Scientist: The target is an ester cyclase from Actinomycetes: MRGDASVQDANKALARYWFDEGWTRGNVGVADRVFAPGFLLDGEPVGPEGPRRSVRRRHAAFAGLTVEVGLQIAEGPWVATWFTTRATHVGEFAGIAPTGRTVTSEGVQLWRVEDGLVVEDRNVFDLWKVLSQLGATNRNG

The starting nanobody, numbered sequentially along its chain, is: QLQLVESGGGLVQAGGSMRLSCAASRNIINYNIGWHRQAPGKQRELVAKINRVVTGYADSVKGRFTISRDNTKNTVYLQMNSLKVEDTAVYYCAAIHTQTFPLYWGQGTQVTVSS

Predicted starting complex, target first:
Amino acid sequence: MRGDASVQDANKALARYWFDEGWTRGNVGVADRVFAPGFLLDGEPVGPEGPRRSVRRRHAAFAGLTVEVGLQIAEGPWVATWFTTRATHVGEFAGIAPTGRTVTSEGVQLWRVEDGLVVEDRNVFDLWKVLSQLGATNRNG
Amino acid sequence: QLQLVESGGGLVQAGGSMRLSCAASRNIINYNIGWHRQAPGKQRELVAKINRVVTGYADSVKGRFTISRDNTKNTVYLQMNSLKVEDTAVYYCAAIHTQTFPLYWGQGTQVTVSS
Repeated sequence: MRGDASVQDANKALARYWFDEGWTRGNVGVADRVFAPGFLLDGEPVGPEGPRRSVRRRHAAFAGLTVEVGLQIAEGPWVATWFTTRATHVGEFAGIAPTGRTVTSEGVQLWRVEDGLVVEDRNVFDLWKVLSQLGATNRNG
Repeated sequence: QLQLVESGGGLVQAGGSMRLSCAASRNIINYNIGWHRQAPGKQRELVAKINRVVTGYADSVKGRFTISRDNTKNTVYLQMNSLKVEDTAVYYCAAIHTQTFPLYWGQGTQVTVSS
């Protein structure tokens, strides 16, 4: 474990880089430098195009998206990042027409990194908190 | 695409127990699942949620309701104990895909708690 400290620091930095460049700035072009060709998203082999689609989808529905990285824990090839987000709902999301509301969310992203590239992402994200803030769970489905 | 069918509702006396089931038409491992309820004249509220590893509950049901899932049967359960008259509602199962975000609802099952 002690021999992994510089790798663990690099893995934490890679996660911050993706949150900053990919999620916050929308710079999906960097995905090839972050995610491996065989990258698994919750077990699905999507490669770098998966994260690109995710960012594009989020930015189409939410303006002014910012991500705050909180606690990070790393061990071996694994890095976990607790994060929060804030954005304004300006496009269709989950069947919900734009509301103009500011929403917040939080989650934990668990990555496995090999040779400086993310090979697997598993995450826990509180989608019901977002939907509740948009009024989706209060009615119309 | 994804269909959800609730079952198990009915009439129960206060203090009793009831178990609801939500059967999905296909694998739900990558969905966040929630049980919601809507009492007459009230807005629909989330009462319990489950993803692959984490459960959560509304304060009003904490300690009385338990959500669980059986991924081999594509089914989510809501065990409701110590039922109160105020738990009377139509209960809906809902699922949202963790990555692509389609949101699906069941048609609901009525739970009526009599005093």

Colleague: The structures and binding effects may be plausible, but all are computed, not measured.

Scientist: What does Gly34→Lys do in the binder's CDR1?

Colleague: Predicted affinity falls sharply. Gly34 just grazes the target's Trp128, and with lysine the model finds no convincing binding arrangement. There is probably too little room for a long, charged side chain.

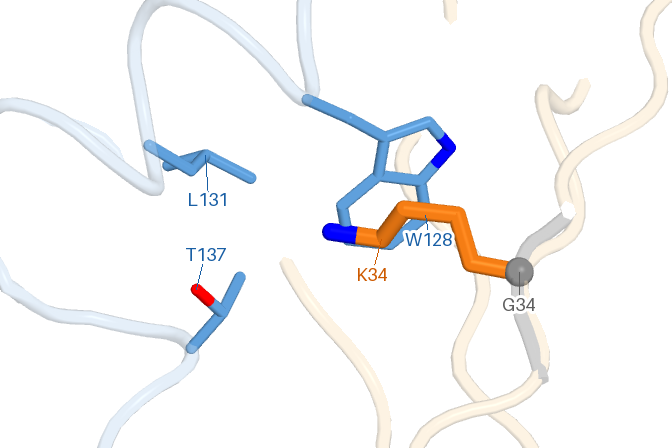
Gly34→Lys laid onto the parent's pose, with the old residue gray, the new one orange, and target Trp128, Leu131 and Thr137 blue. In every panel, a dashed line is a polar contact in that particular model; the discussion ignores those that don't recur across predictions.

Scientist: And Arg52→Asn, in CDR2?

Colleague: Predicted affinity is essentially unchanged, so the parent stays. Arginine sits near the target's Arg122, another positive charge, while asparagine only brushes target Asp42. Removing that apparent repulsion brings no clear benefit.

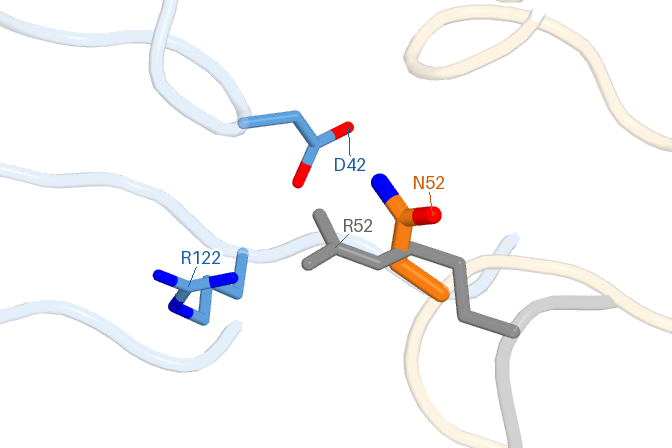
Arg52→Asn with target Asp42 and Arg122.

Scientist: How does Leu103→Trp fare in CDR3?

Colleague: This candidate is much less likely to bind, by the model. Leucine rests against the target's helical Trp128 and Leu131, whereas the tryptophan version cannot be placed reliably. Its double ring may be too bulky.

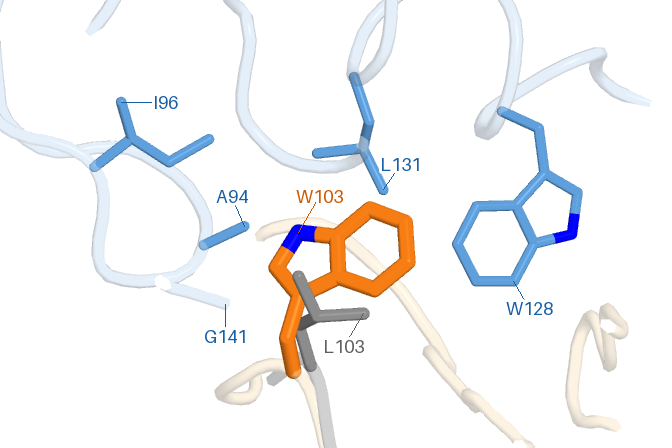
Leu103→Trp on the parent's pose, with target Ala94, Ile96, Trp128, Leu131 and Gly141.

Scientist: What about Asn30→Thr in CDR1?

Colleague: The predicted effect is negative. Asparagine skims the target's Asp42 and Glu44. Threonine lies more closely against Asp42, but the binder's Gln43 loses contact with target Asn138, which may offset the local gain.

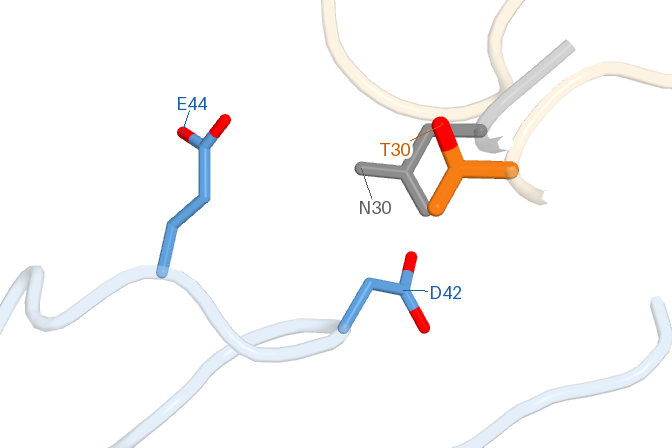
Asn30→Thr with target Asp42 and Glu44.

Scientist: And Asn32→Asp, in the same loop?

Colleague: Predicted affinity rises, and this candidate becomes the parent. Asparagine hydrogen-bonds to the backbone of target Phe125 and leans on Trp128; aspartate only grazes those two and Leu127. Elsewhere, binder Thr98 gains packing with target Leu127, and binder Arg44 with target Arg139, despite their like charges. The local contacts don't explain the gain, so a wider adjustment may be responsible.

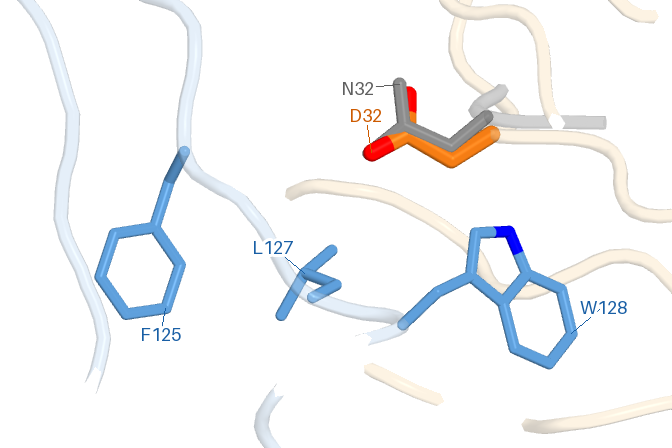
Asn32→Asp with target Phe125, Leu127 and Trp128.

Scientist: What happens with Ala95→Val in the binder's CDR3?

Colleague: Binding becomes less likely, by the model. Either residue makes only glancing contact with the target's Trp128, so the contacts leave this unexplained.

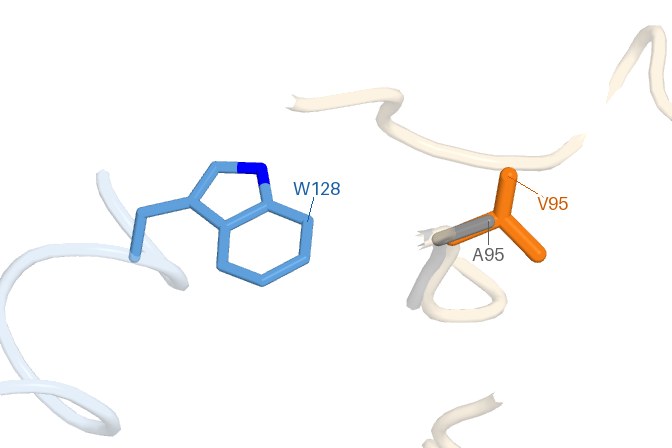
Ala95→Val with target Trp128.

Scientist: And next door in the binder, Ala94→Val?

Colleague: Predicted affinity falls. Both side chains sit against target Trp128, but with valine the binder's Arg44 loses its contacts with target Thr137 and Arg139. The branched side chain may nudge the partners out of alignment.

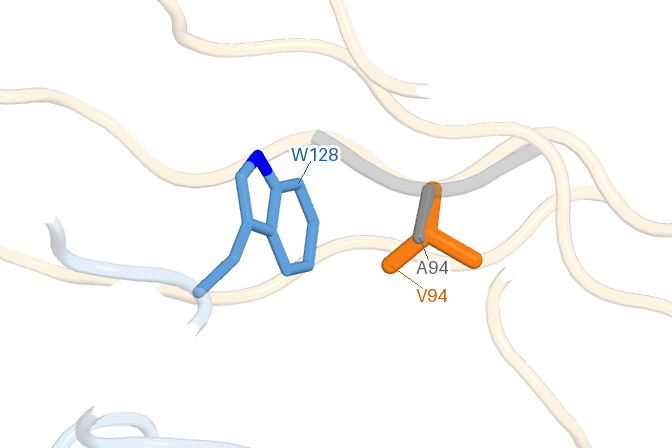
Binder Ala94→Val with target Trp128.

Scientist: What comes of Thr100→Trp in CDR3?

Colleague: The predicted effect is strongly negative. Threonine lies against the target's helical Arg57, and with tryptophan no dependable complex emerges. Aromatic rings can stack well on arginine, but this one may be too large for the site.

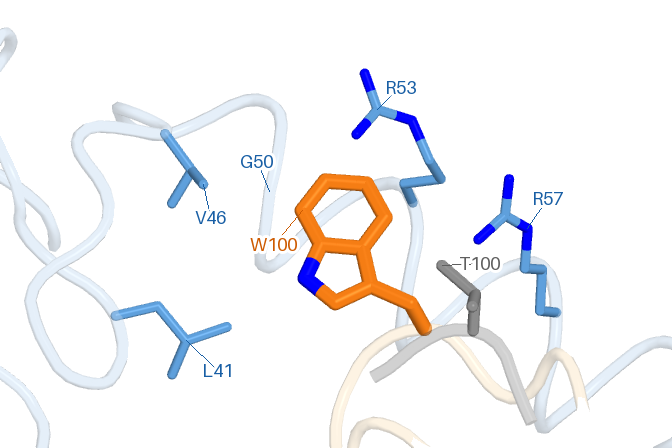
Thr100→Trp with target Leu41, Val46, Gly50, Arg53 and Arg57.

Scientist: Back in CDR1, what does Asp32→Leu do?

Colleague: It lowers predicted affinity, so aspartate stays. Leucine turns light touches on target Leu127 and Trp128 into real packing, but the parent's salt bridge from binder Arg52 to target Asp42 disappears. Both leucine and asparagine make closer contacts here than aspartate yet fare worse, suggesting that local packing is not this position's main job.

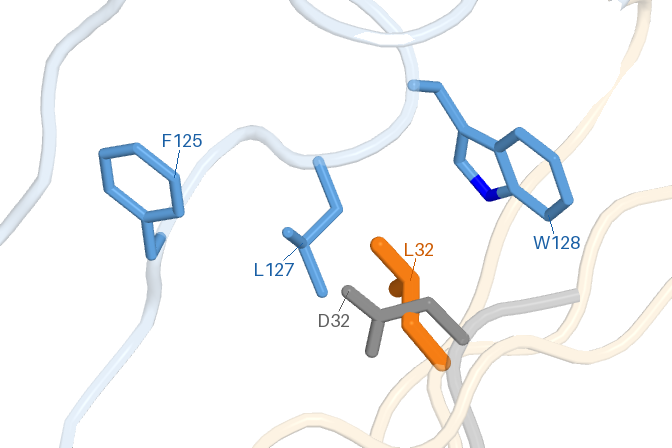
Asp32→Leu with target Phe125, Leu127 and Trp128.

Scientist: How about Ile96→Phe in the binder's CDR3?

Colleague: The model makes binding far less likely. Isoleucine nestles among the target's Leu127, Trp128 and Leu131, a hydrophobic helix face. Phenylalanine yields no trustworthy placement, so shape probably matters as well as hydrophobicity.

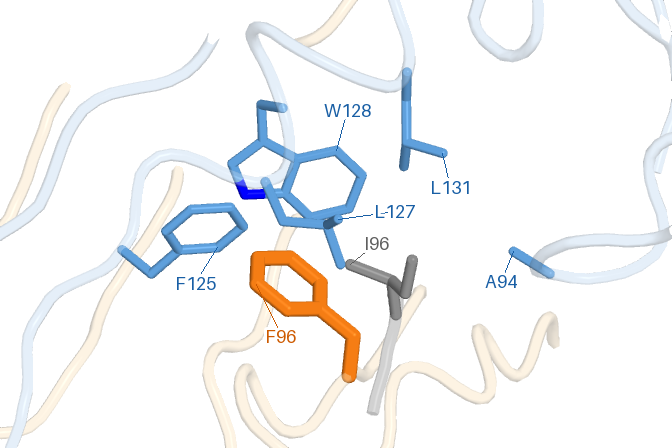
Binder Ile96→Phe with target Ala94, Phe125, Leu127, Trp128 and Leu131.

Scientist: What does Asn51→Gln do in CDR2?

Colleague: The predicted effect is positive, and the edit joins Asp32 in the parent. Asparagine hardly reaches target Val124, while glutamine packs against it and hydrogen-bonds to the backbone of target Phe125. The extra methylene plausibly brings the amide within reach of that strand. Binder Val54 also replaces Val53 against target Val124, and binder Arg44 no longer sits near the like charge of target Arg139.

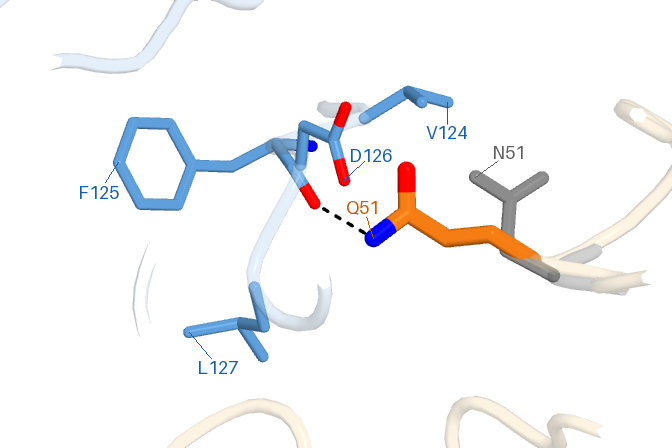
Asn51→Gln with target Val124, Phe125, Asp126 and Leu127.

Scientist: And Ile33→Pro in CDR1?

Colleague: Predicted affinity drops steeply. Isoleucine has only marginal contact with target Trp128, yet proline leaves the model unsure how the proteins meet. Proline restricts the backbone and removes its amide hydrogen, so it may distort the binder itself.

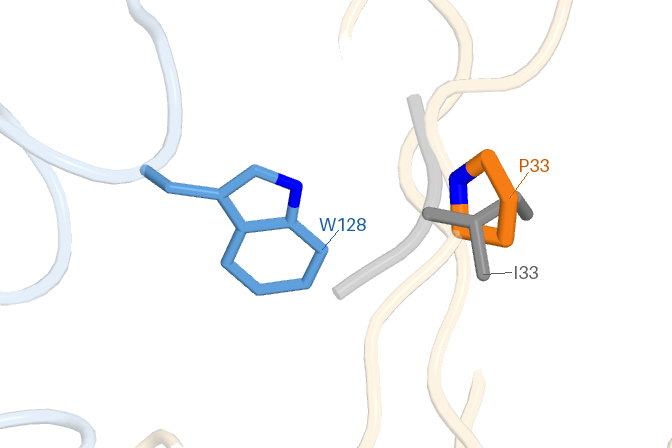
Ile33→Pro with target Trp128.

Scientist: What about Leu103→His in CDR3?

Colleague: It has a large negative predicted effect. Leucine's packing against target Trp128 and Leu131 gives way to an uncertain complex. Since tryptophan also fares badly, this spot seems to prefer an aliphatic side chain to a ring.

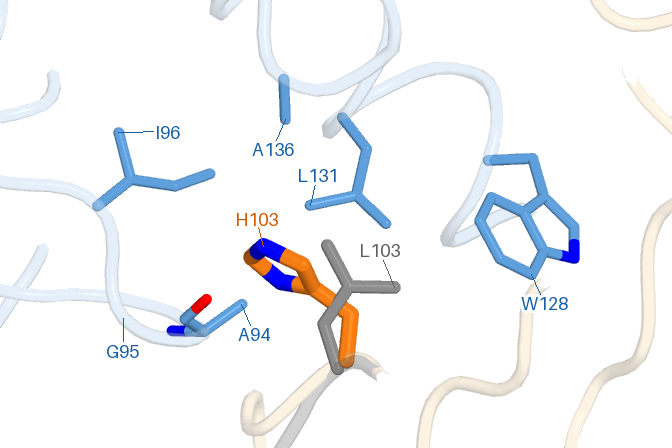
Leu103→His on the parent's pose, with target Ala94, Gly95, Ile96, Trp128, Leu131 and Ala136.

Scientist: How does Gly34→Ile compare with the parent?

Colleague: It is far less likely to bind, by the model. Glycine's faint contact with target Trp128 is replaced by no credible arrangement. Charged and hydrophobic replacements both suffer at this CDR1 position, which points to lack of space.

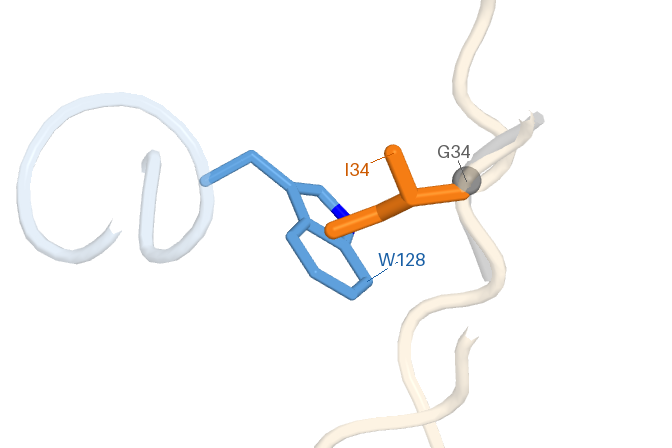
Gly34→Ile on the parent's pose, with target Trp128.

Scientist: And the binder's Ile96→Phe, now with Gln51 present?

Colleague: Predicted affinity again falls a long way. Isoleucine still fits against target Leu127, Trp128 and Leu131, and phenylalanine still gives no settled complex. The CDR2 edit apparently does nothing to accommodate the ring.

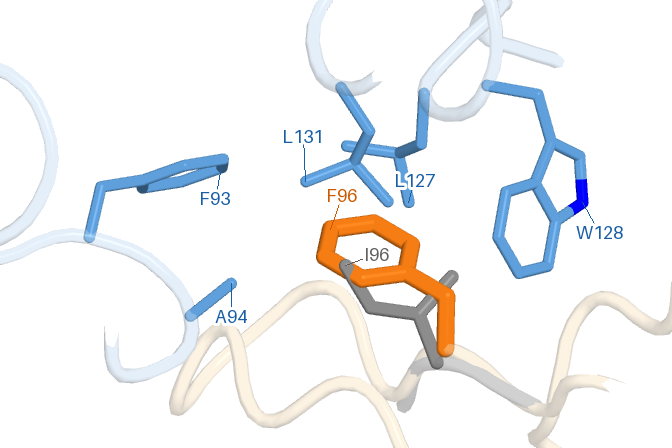
Binder Ile96→Phe on the parent's pose, with target Phe93, Ala94, Leu127, Trp128 and Leu131.

Scientist: What does Phe101→His do in CDR3?

Colleague: The candidate is more likely to bind, by the model, and becomes the parent. Phenylalanine contacts the target's Arg57, Phe93, Ala94 and Leu127; histidine keeps only Phe93 and Leu127. A smaller, more polar ring may suit this mixed surface, though the contacts alone don't show why.

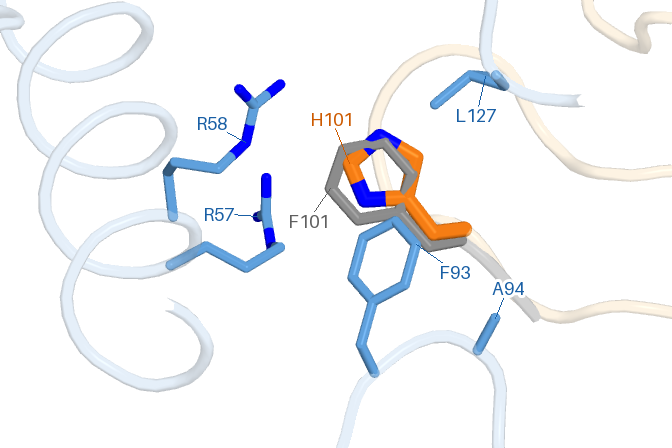
Phe101→His with target Arg57, Arg58, Phe93, Ala94 and Leu127.

Scientist: Which design comes out best overall?

Colleague: The one carrying Asn32→Asp + Asn51→Gln + Phe101→His, whose predicted affinity is far above the start's and whose interface is modelled with confidence: QLQLVESGGGLVQAGGSMRLSCAASRNIINYDIGWHRQAPGKQRELVAKIQRVVTGYADSVKGRFTISRDNTKNTVYLQMNSLKVEDTAVYYCAAIHTQTHPLYWGQGTQVTVSS

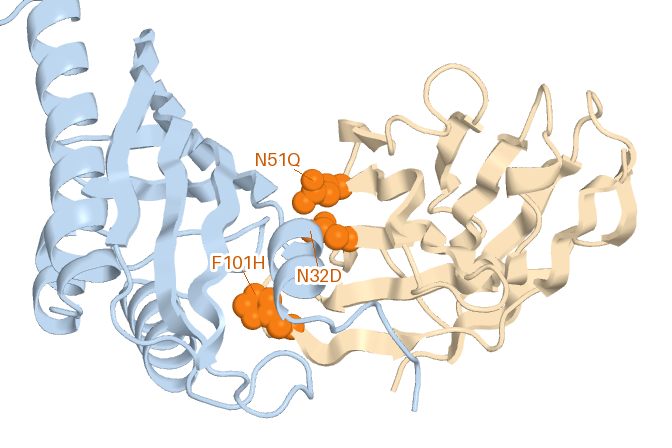
The whole final complex, with the target pale blue, the binder pale orange, and side chains that differ from the start as orange spheres.

Scientist: So what does this target want from a binder?

Colleague: The predictions favor a close fit around the target's Trp128 and its helix neighbors Leu127 and Leu131. The binder supplies aliphatic Ile96 and Leu103, small Ala94, and framework His36 and Leu46, with Gly34 apparently leaving room. A compact ring at binder position 101 covers target Phe93 and Leu127, with histidine preferred to phenylalanine.

Around that core, the favored design makes polar contacts. Binder Gln51 reaches the backbone of target Phe125, and binder Lys49 and Arg52 form salt bridges with target Asp126 and Asp42 respectively, although Arg52 is replaceable in the starting design. Binder Gln99 hydrogen-bonds with target Asp42 and Arg57, while binder Thr100 rests against that arginine. At binder position 32, aspartate is preferred despite its light contacts.

The predictions argue against enlarging the binder's Gly34, Ala94, Ala95 or Thr100, putting rings at 96 or 103, or placing proline at 33 or threonine at 30. They reward side chains that fit the available space, and extra contact at one position is no guarantee of a better interface.